The target is a nucleoside 2-deoxyribosyltransferase from a marine sediment metagenome.

Target sequence: MRVYISHSIRGKHGINATKEQMERNNELAKSFSRLIKNYFIHIDFYVPGDHDEFVLIAYDKKYLTEAQILSVDCEIVDRCNFVIALVPDGYMSRGMRIEADYAAAHGIPVLIVDGFTKETVDTINGQLARSIR

Starting minibinder sequence: MIRLDDREFRRLMRGLLRRLGEEGALRLLRRFADENPNAREMYEAMRRLFEEYGSEEDVERYLQ

Every structure and binding effect described here is predicted by computation, not measured.

## Mutant 1

The starting binder, our first reference, receives leucine 12 to glycine and arginine 27 to tyrosine. Leu12, on helix 1, rests against target Phe54, Ile57, Ala58 and Tyr63. Arg27, on helix 2, forms a salt bridge with target Glu75.

In this mutant, predicted recognition of the target is far poorer than in the reference. Tyr27 hydrogen-bonds to target Arg79, but Gly12 only grazes the hydrophobic patch and the binder shifts. Losing the leucine side chain probably leaves a costly gap.

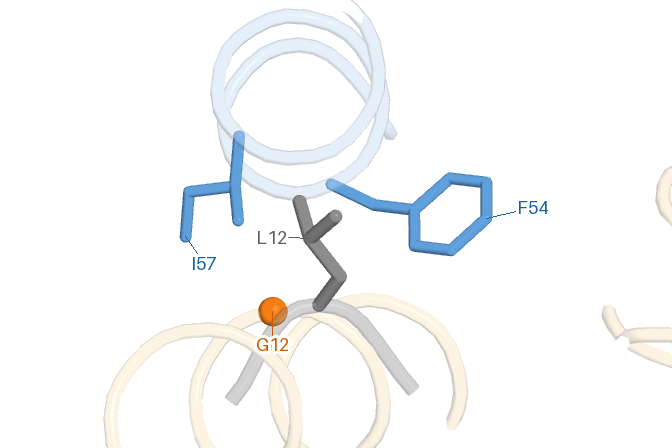
Leucine 12 to glycine by target Phe54 and Ile57, with the old binder overlaid on the new pose (old side chain gray, new orange, target residues blue). These views use one predicted model apiece and draw its polar contacts as dashes; the text follows the consensus of the predictions, so the two can differ.

## Mutant 2

Glutamate 22 to arginine and methionine 46 to phenylalanine alter positions on helices 2 and 3 that make no lasting target contact.

In predicted binding, the advantage goes to the reference. Neither new residue engages the target. Binder Arg19 loses its salt bridge to target Asp52, but the contacts offer no clear explanation.

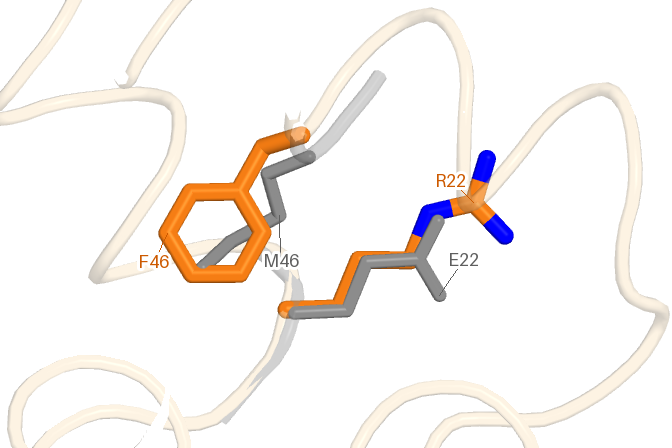
Glutamate 22 to arginine and methionine 46 to phenylalanine, with no target residue close enough to draw.

## Mutant 3

This mutant combines arginine 3 to glutamate, leucine 20 to phenylalanine, glutamate 35 to aspartate and glutamate 41 to arginine. Arg3 brushes target Tyr63, Leu20 lies against target Glu75 and Arg79, Glu35 hydrogen-bonds to target Gln68, and Glu41 has no steady partner.

Against the reference, these mutations are predicted to leave a much poorer binder. Phe20 adds contacts with target Val72 and Ile76, while Asp35 scarcely reaches Gln68. The ring may crowd binder Leu28, which loses Val72.

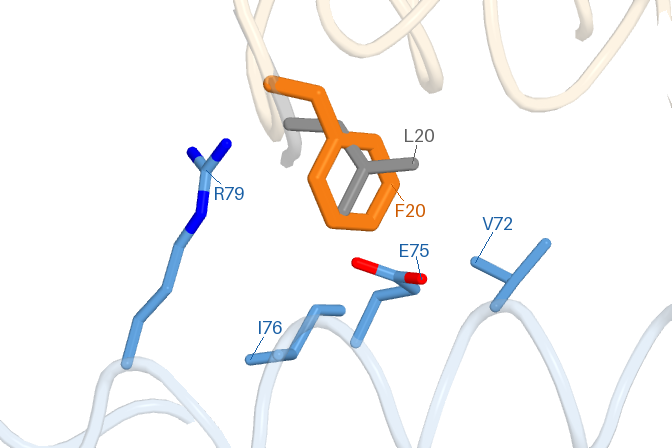
Leucine 20 to phenylalanine by target Val72, Glu75, Ile76 and Arg79.

## Mutant 4

Leucine 12 to phenylalanine changes the residue facing the patch around target Phe54, while valine 59 to isoleucine lies off the interface on helix 4.

The resulting design is predicted to bind more tightly and becomes the reference. Phe12 keeps all the leucine's partners and adds target Leu64. The larger ring probably fills the patch better, though it is not tested alone.

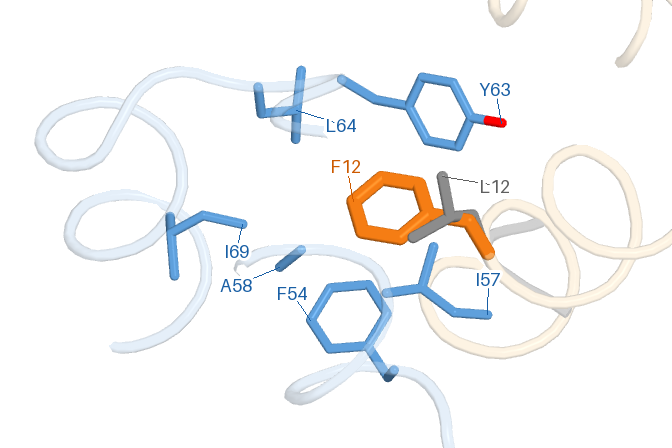
Leucine 12 to phenylalanine among target Phe54, Ile57, Ala58, Tyr63 and Leu64.

## Mutant 5

The mutations are leucine 16 to isoleucine, leucine 28 to serine, asparagine 36 to leucine and methionine 42 to phenylalanine. Both leucines touch target Val72, the loop residue Asn36 hydrogen-bonds to target Gln68 and the Tyr63 backbone, and Met42 meets target Leu64.

Modelled recognition in this mutant is far poorer than in the reference, and no reliable binding mode emerges. Plausibly, Ser28 gives up hydrophobic packing and Leu36 forfeits side-chain hydrogen bonds.

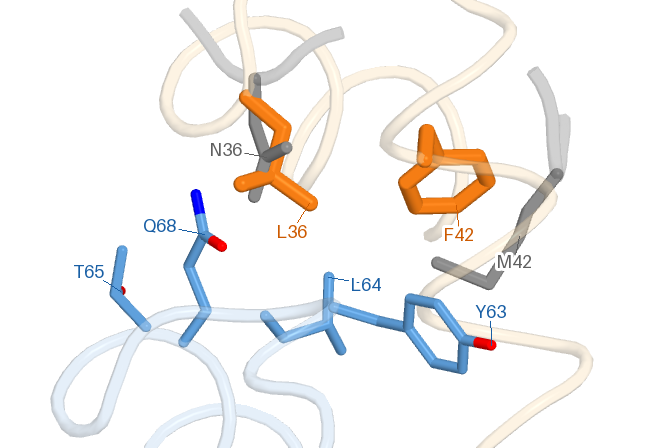
Asparagine 36 to leucine and methionine 42 to phenylalanine, overlaid on the earlier pose by target Tyr63, Leu64, Thr65 and Gln68.

## Mutant 6

Here we try phenylalanine 12 to methionine, leucine 16 to methionine, leucine 20 to valine and phenylalanine 32 to isoleucine. Phe12 and Leu16 share target Phe54, Leu20 touches target Val72 and Glu75, and Phe32 covers target Leu64, Gln68 and Ser71.

Computed binding gives the reference a large advantage. None of the four replacements reaches target Leu64 or Val72, suggesting that shape matters as well as hydrophobicity.

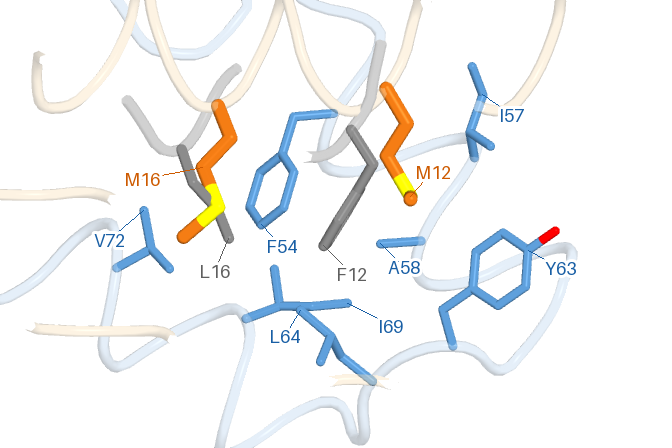
Phenylalanine 12 to methionine and leucine 16 to methionine near target Phe54, Tyr63, Leu64 and Val72.

## Mutant 7

Helix 1 receives glutamate 8 to aspartate, arginine 11 to lysine and glycine 15 to alanine. Glu8 pairs with target Lys61 and Arg11 with target Glu53, while Gly15 skims target Phe54.

These mutations are predicted to make a better binder, which becomes the reference. Asp8 keeps the salt bridge, Lys11 hydrogen-bonds to the target His51 backbone, and Ala15 settles against Glu53 and Phe54. Binder Arg19 gains salt bridges to target Asp44 and Glu53. Alanine may add packing and steady the helix, but its share cannot be separated.

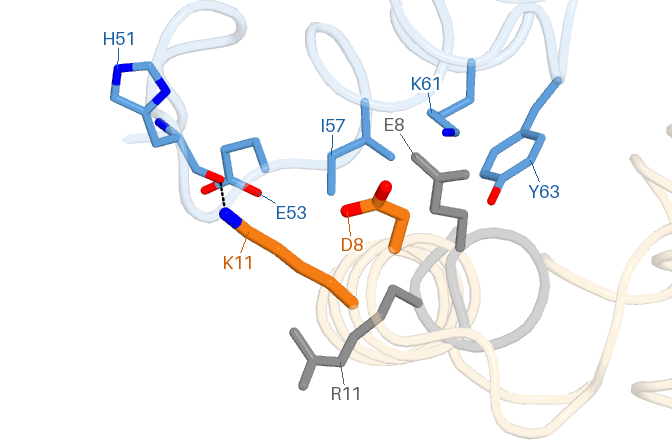
Glutamate 8 to aspartate and arginine 11 to lysine by target His51, Glu53, Ile57 and Lys61.

## Mutant 8

This mutant carries phenylalanine 12 to isoleucine, arginine 27 to methionine, phenylalanine 32 to serine and asparagine 38 to glutamine. Both rings touch target Leu64, Arg27 pairs with target Glu75, and Asn38 hydrogen-bonds to the target Lys62 backbone.

Predicted recognition is much poorer than in the reference, with no dependable placement of the binder. Removing two rings and a salt bridge probably strips away too much of the interface.

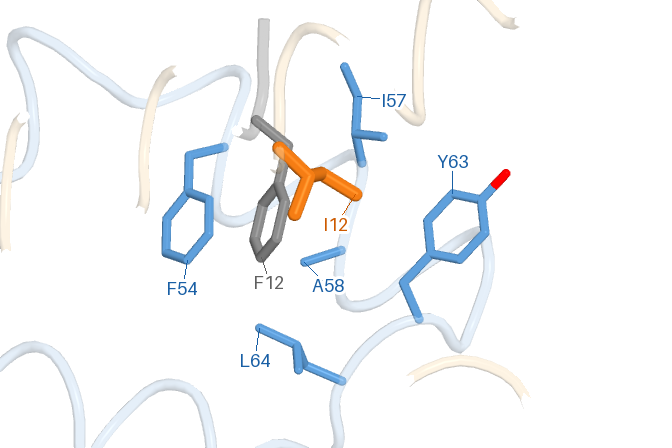
Phenylalanine 12 to isoleucine with target Phe54, Ile57, Ala58, Tyr63 and Leu64.

## Mutant 9

Leucine 16 to serine accompanies phenylalanine 32 to glycine. Leu16 leans on target Phe54, and Phe32 spans target Leu64, Gln68, Ser71 and Val72.

The reference holds a wide advantage in predicted binding. The mutant's position on the target is uncertain, likely because helices 1 and 2 each lose a hydrophobic anchor.

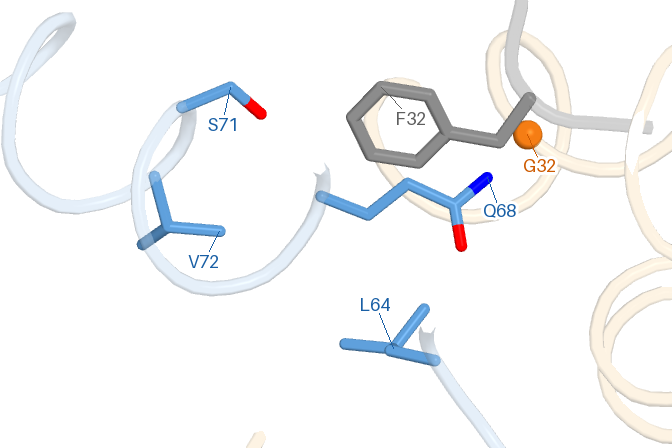
Phenylalanine 32 to glycine with target Leu64, Gln68, Ser71 and Val72.

## Mutant 10

The mutations are isoleucine 2 to methionine, leucine 28 to methionine, aspartate 58 to asparagine and glutamate 60 to aspartate. Ile2 touches target Tyr63, and Leu28 touches target Val72 and Glu75. The other two, on helix 4, have no steady contact.

Against the reference, this set is predicted to yield a better binder, and all four mutations are carried forward. Met2 keeps Tyr63, while Met28 adds target Ser71. Methionine's longer, flexible chain may fit this target helix better, although the other mutations could contribute.

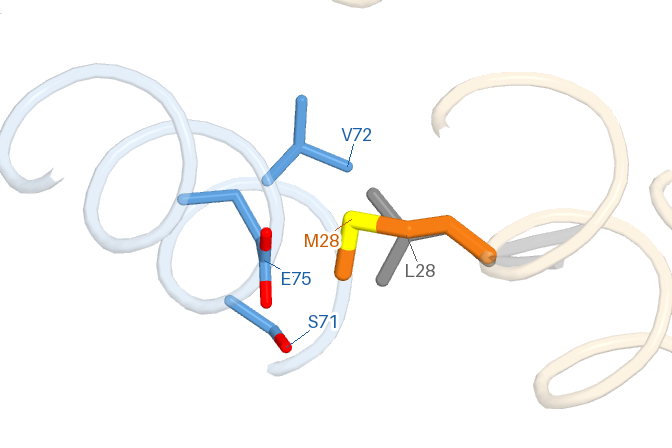
Leucine 28 to methionine by target Ser71, Val72 and Glu75.

## Mutant 11

Leucine 16 to methionine is paired with methionine 28 to leucine. Leu16 contacts target Phe54, and Met28 contacts target Ser71, Val72 and Glu75.

The result is expected to bind far more loosely than the reference. Met16 adds Val72, but Leu28 gives up Ser71, and binder Arg19 loses both salt bridges. Since earlier references accommodate Leu28, Met16 may be the greater problem.

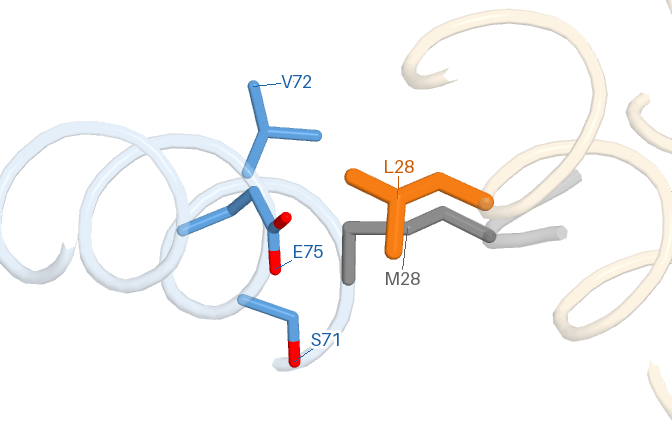
Methionine 28 to leucine by target Ser71, Val72 and Glu75.

## Mutant 12

Here lysine 11 to arginine joins phenylalanine 32 to aspartate. Lys11 now only brushes target His51 and Ile57, whereas Phe32 covers target Leu64, Gln68, Ser71 and Val72.

In this mutant, computed recognition falls far below that of the reference. Arg11 pairs with target Glu53, but Asp32 retains only Gln68. A short, charged side chain is probably ill suited to this partly nonpolar surface.

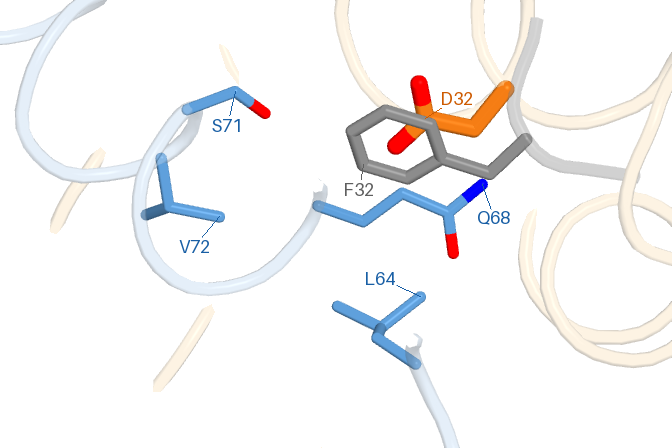
Phenylalanine 32 to aspartate by target Leu64, Gln68, Ser71 and Val72.

## Mutant 13

This mutant combines aspartate 8 to histidine, leucine 16 to isoleucine and methionine 28 to phenylalanine. Asp8 pairs with target Lys61, Leu16 meets target Phe54, and Met28 lies across target Ser71, Val72 and Glu75.

Predicted binding strongly favors the reference, and no trustworthy complex emerges. The lost negative charge, altered branching at position 16 and a rigid ring at 28 could each contribute.

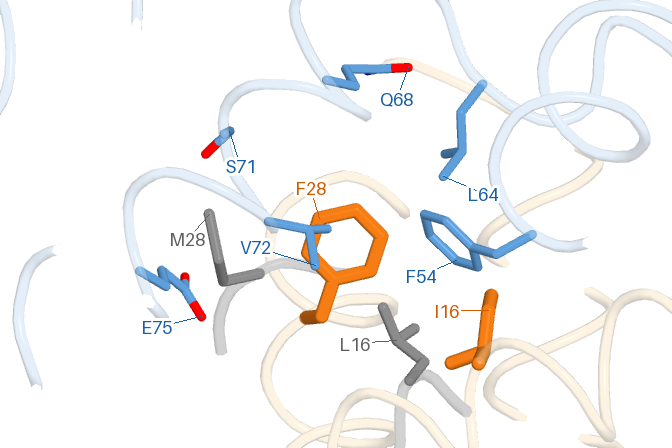
Methionine 28 to phenylalanine and leucine 16 to isoleucine near target Phe54, Ser71, Val72 and Glu75.

## Mutant 14

The mutations are phenylalanine 12 to leucine, alanine 15 to leucine and alanine 39 to glutamine. Phe12 fills the patch between target Phe54 and Leu64, Ala15 touches target Glu53 and Phe54, and Ala39 grazes target Tyr63 and Leu64.

Against the reference, they are predicted to leave a far poorer binder. Gln39 hydrogen-bonds to target Gln68 and the Tyr63 backbone, but Leu12 falls short of Leu64 and Leu15 finds no additional partner. The new bonds apparently cannot offset a poorer fit.

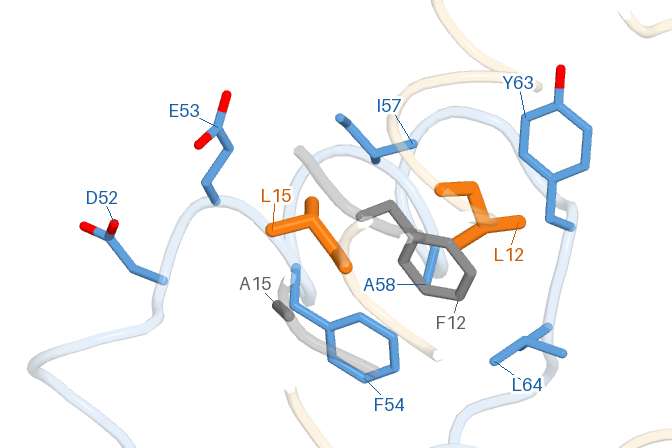
Phenylalanine 12 to leucine and alanine 15 to leucine near target Glu53, Phe54, Tyr63 and Leu64.

## Mutant 15

We now try aspartate 8 to proline, leucine 20 to phenylalanine, arginine 27 to glutamate and asparagine 36 to glutamine. Asp8 and Arg27 pair with target Lys61 and Glu75 respectively, Leu20 touches target Val72 and Glu75, and Asn36 bonds to target Tyr63 and Gln68.

The resulting binder is predicted to be much looser than the reference, with no well-defined placement. Both salt bridges are presumably lost, and proline may disturb helix 1.

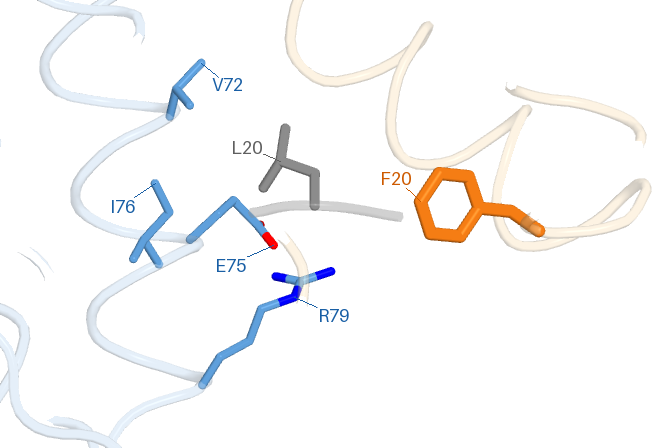
Leucine 20 to phenylalanine, overlaid on the earlier pose by target Val72, Glu75, Ile76 and Arg79.

## Mutant 16

This mutant carries methionine 2 to glutamine, alanine 15 to lysine, leucine 20 to lysine and glutamate 35 to aspartate. The old residues' partners include target Tyr63, Phe54, Val72 and Gln68, respectively.

Modelled recognition is far poorer than in the reference, and the binding geometry is unresolved. Despite nearby target acids, the lysines probably bring charge where nonpolar packing is needed.

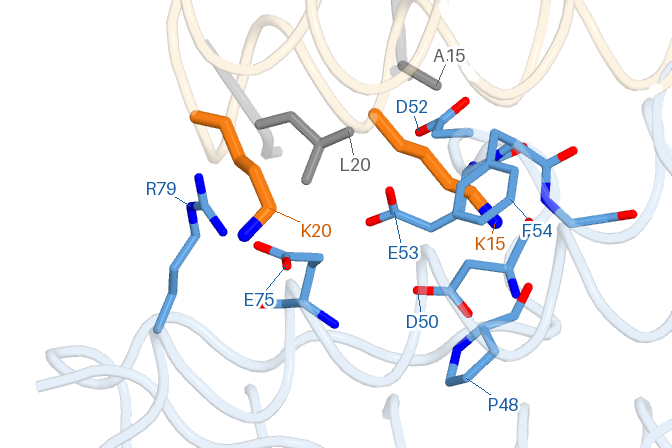
Leucine 20 to lysine and alanine 15 to lysine, overlaid on the earlier pose near target Glu53, Phe54, Glu75 and Arg79.

## Mutant 17

Leucine 20 to phenylalanine and asparagine 36 to glutamine come with alanine 39 to aspartate. Leu20 rests on target Val72 and Glu75, Asn36 bonds to target Tyr63 and Gln68, and Ala39 skims target Tyr63 and Leu64.

In computed binding, the reference leads by a large margin, and the mutant cannot be placed reliably. Extra bulk at 20 and 36, or a charge beside Leu64, may spoil the fit.

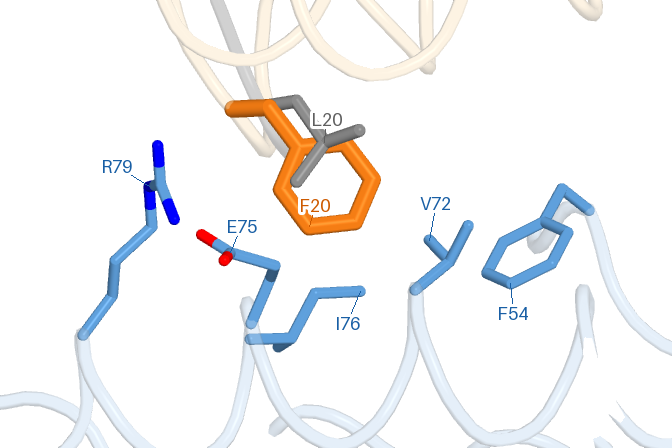
Leucine 20 to phenylalanine, overlaid on the earlier pose by target Phe54, Val72, Glu75, Ile76 and Arg79.

## Mutant 18

Phenylalanine 12 to leucine is paired with asparagine 38 to leucine. Phe12 reaches from target Phe54 to Leu64, while Asn38, on helix 3, bonds to the target Lys62 backbone and touches target Tyr63.

Against the reference, the pair is predicted to leave a much poorer binder. Leu12 loses Leu64, and Leu38 keeps Tyr63 without the hydrogen bond. Either loss could matter.

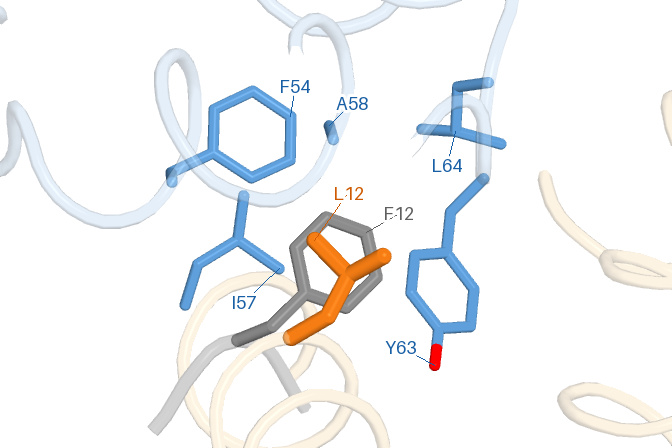
Phenylalanine 12 to leucine among target Phe54, Ile57, Ala58, Tyr63 and Leu64.

## What the target asks of a binder

The best design is mutant 10, which also carries the mutations of mutants 4 and 7 and is predicted to bind far better than the start.

Final sequence: MMRLDDRDFRKFMRALLRRLGEEGALRMLRRFADENPNAREMYEAMRRLFEEYGSEENIDRYLQ

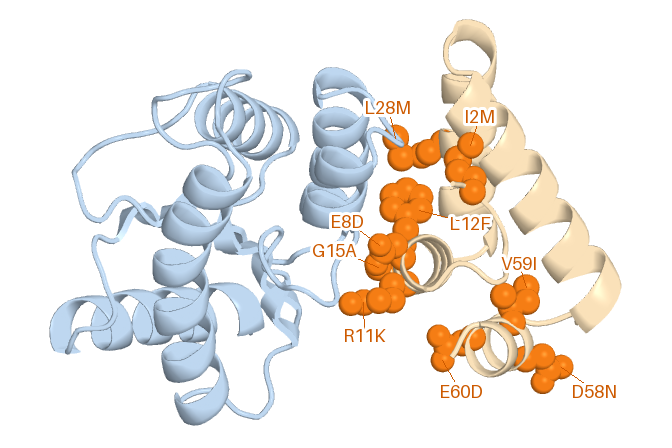
The final complex, with the target pale blue, the binder pale orange and side chains that differ from the start as orange spheres.

Because every mutant combines mutations, preferences at single positions are inferences. The predictions favor a hydrophobic center: binder Phe12 reaching from target Phe54 to Leu64, and binder Phe32 from target Leu64 to Val72. Around these rings, they favor a small Ala15 and an aliphatic Leu16 against target Phe54, with Leu20 and a flexible Met28 against target Val72 and Glu75.

At the rim, the favored design matches charges, pairing Asp8 with target Lys61, Arg19 with target Asp44 and Glu53, and Arg27 with target Glu75. Binder Asn36 and Asn38 offer short amides to the target backbone at Tyr63 and Lys62, and binder Glu35 reaches target Gln68.

The predictions disfavor designs that replace either ring, put phenylalanine at binder position 20, introduce charge at 15, 20 or 32, or exchange Leu16, Asn36 or Asn38 even for close relatives.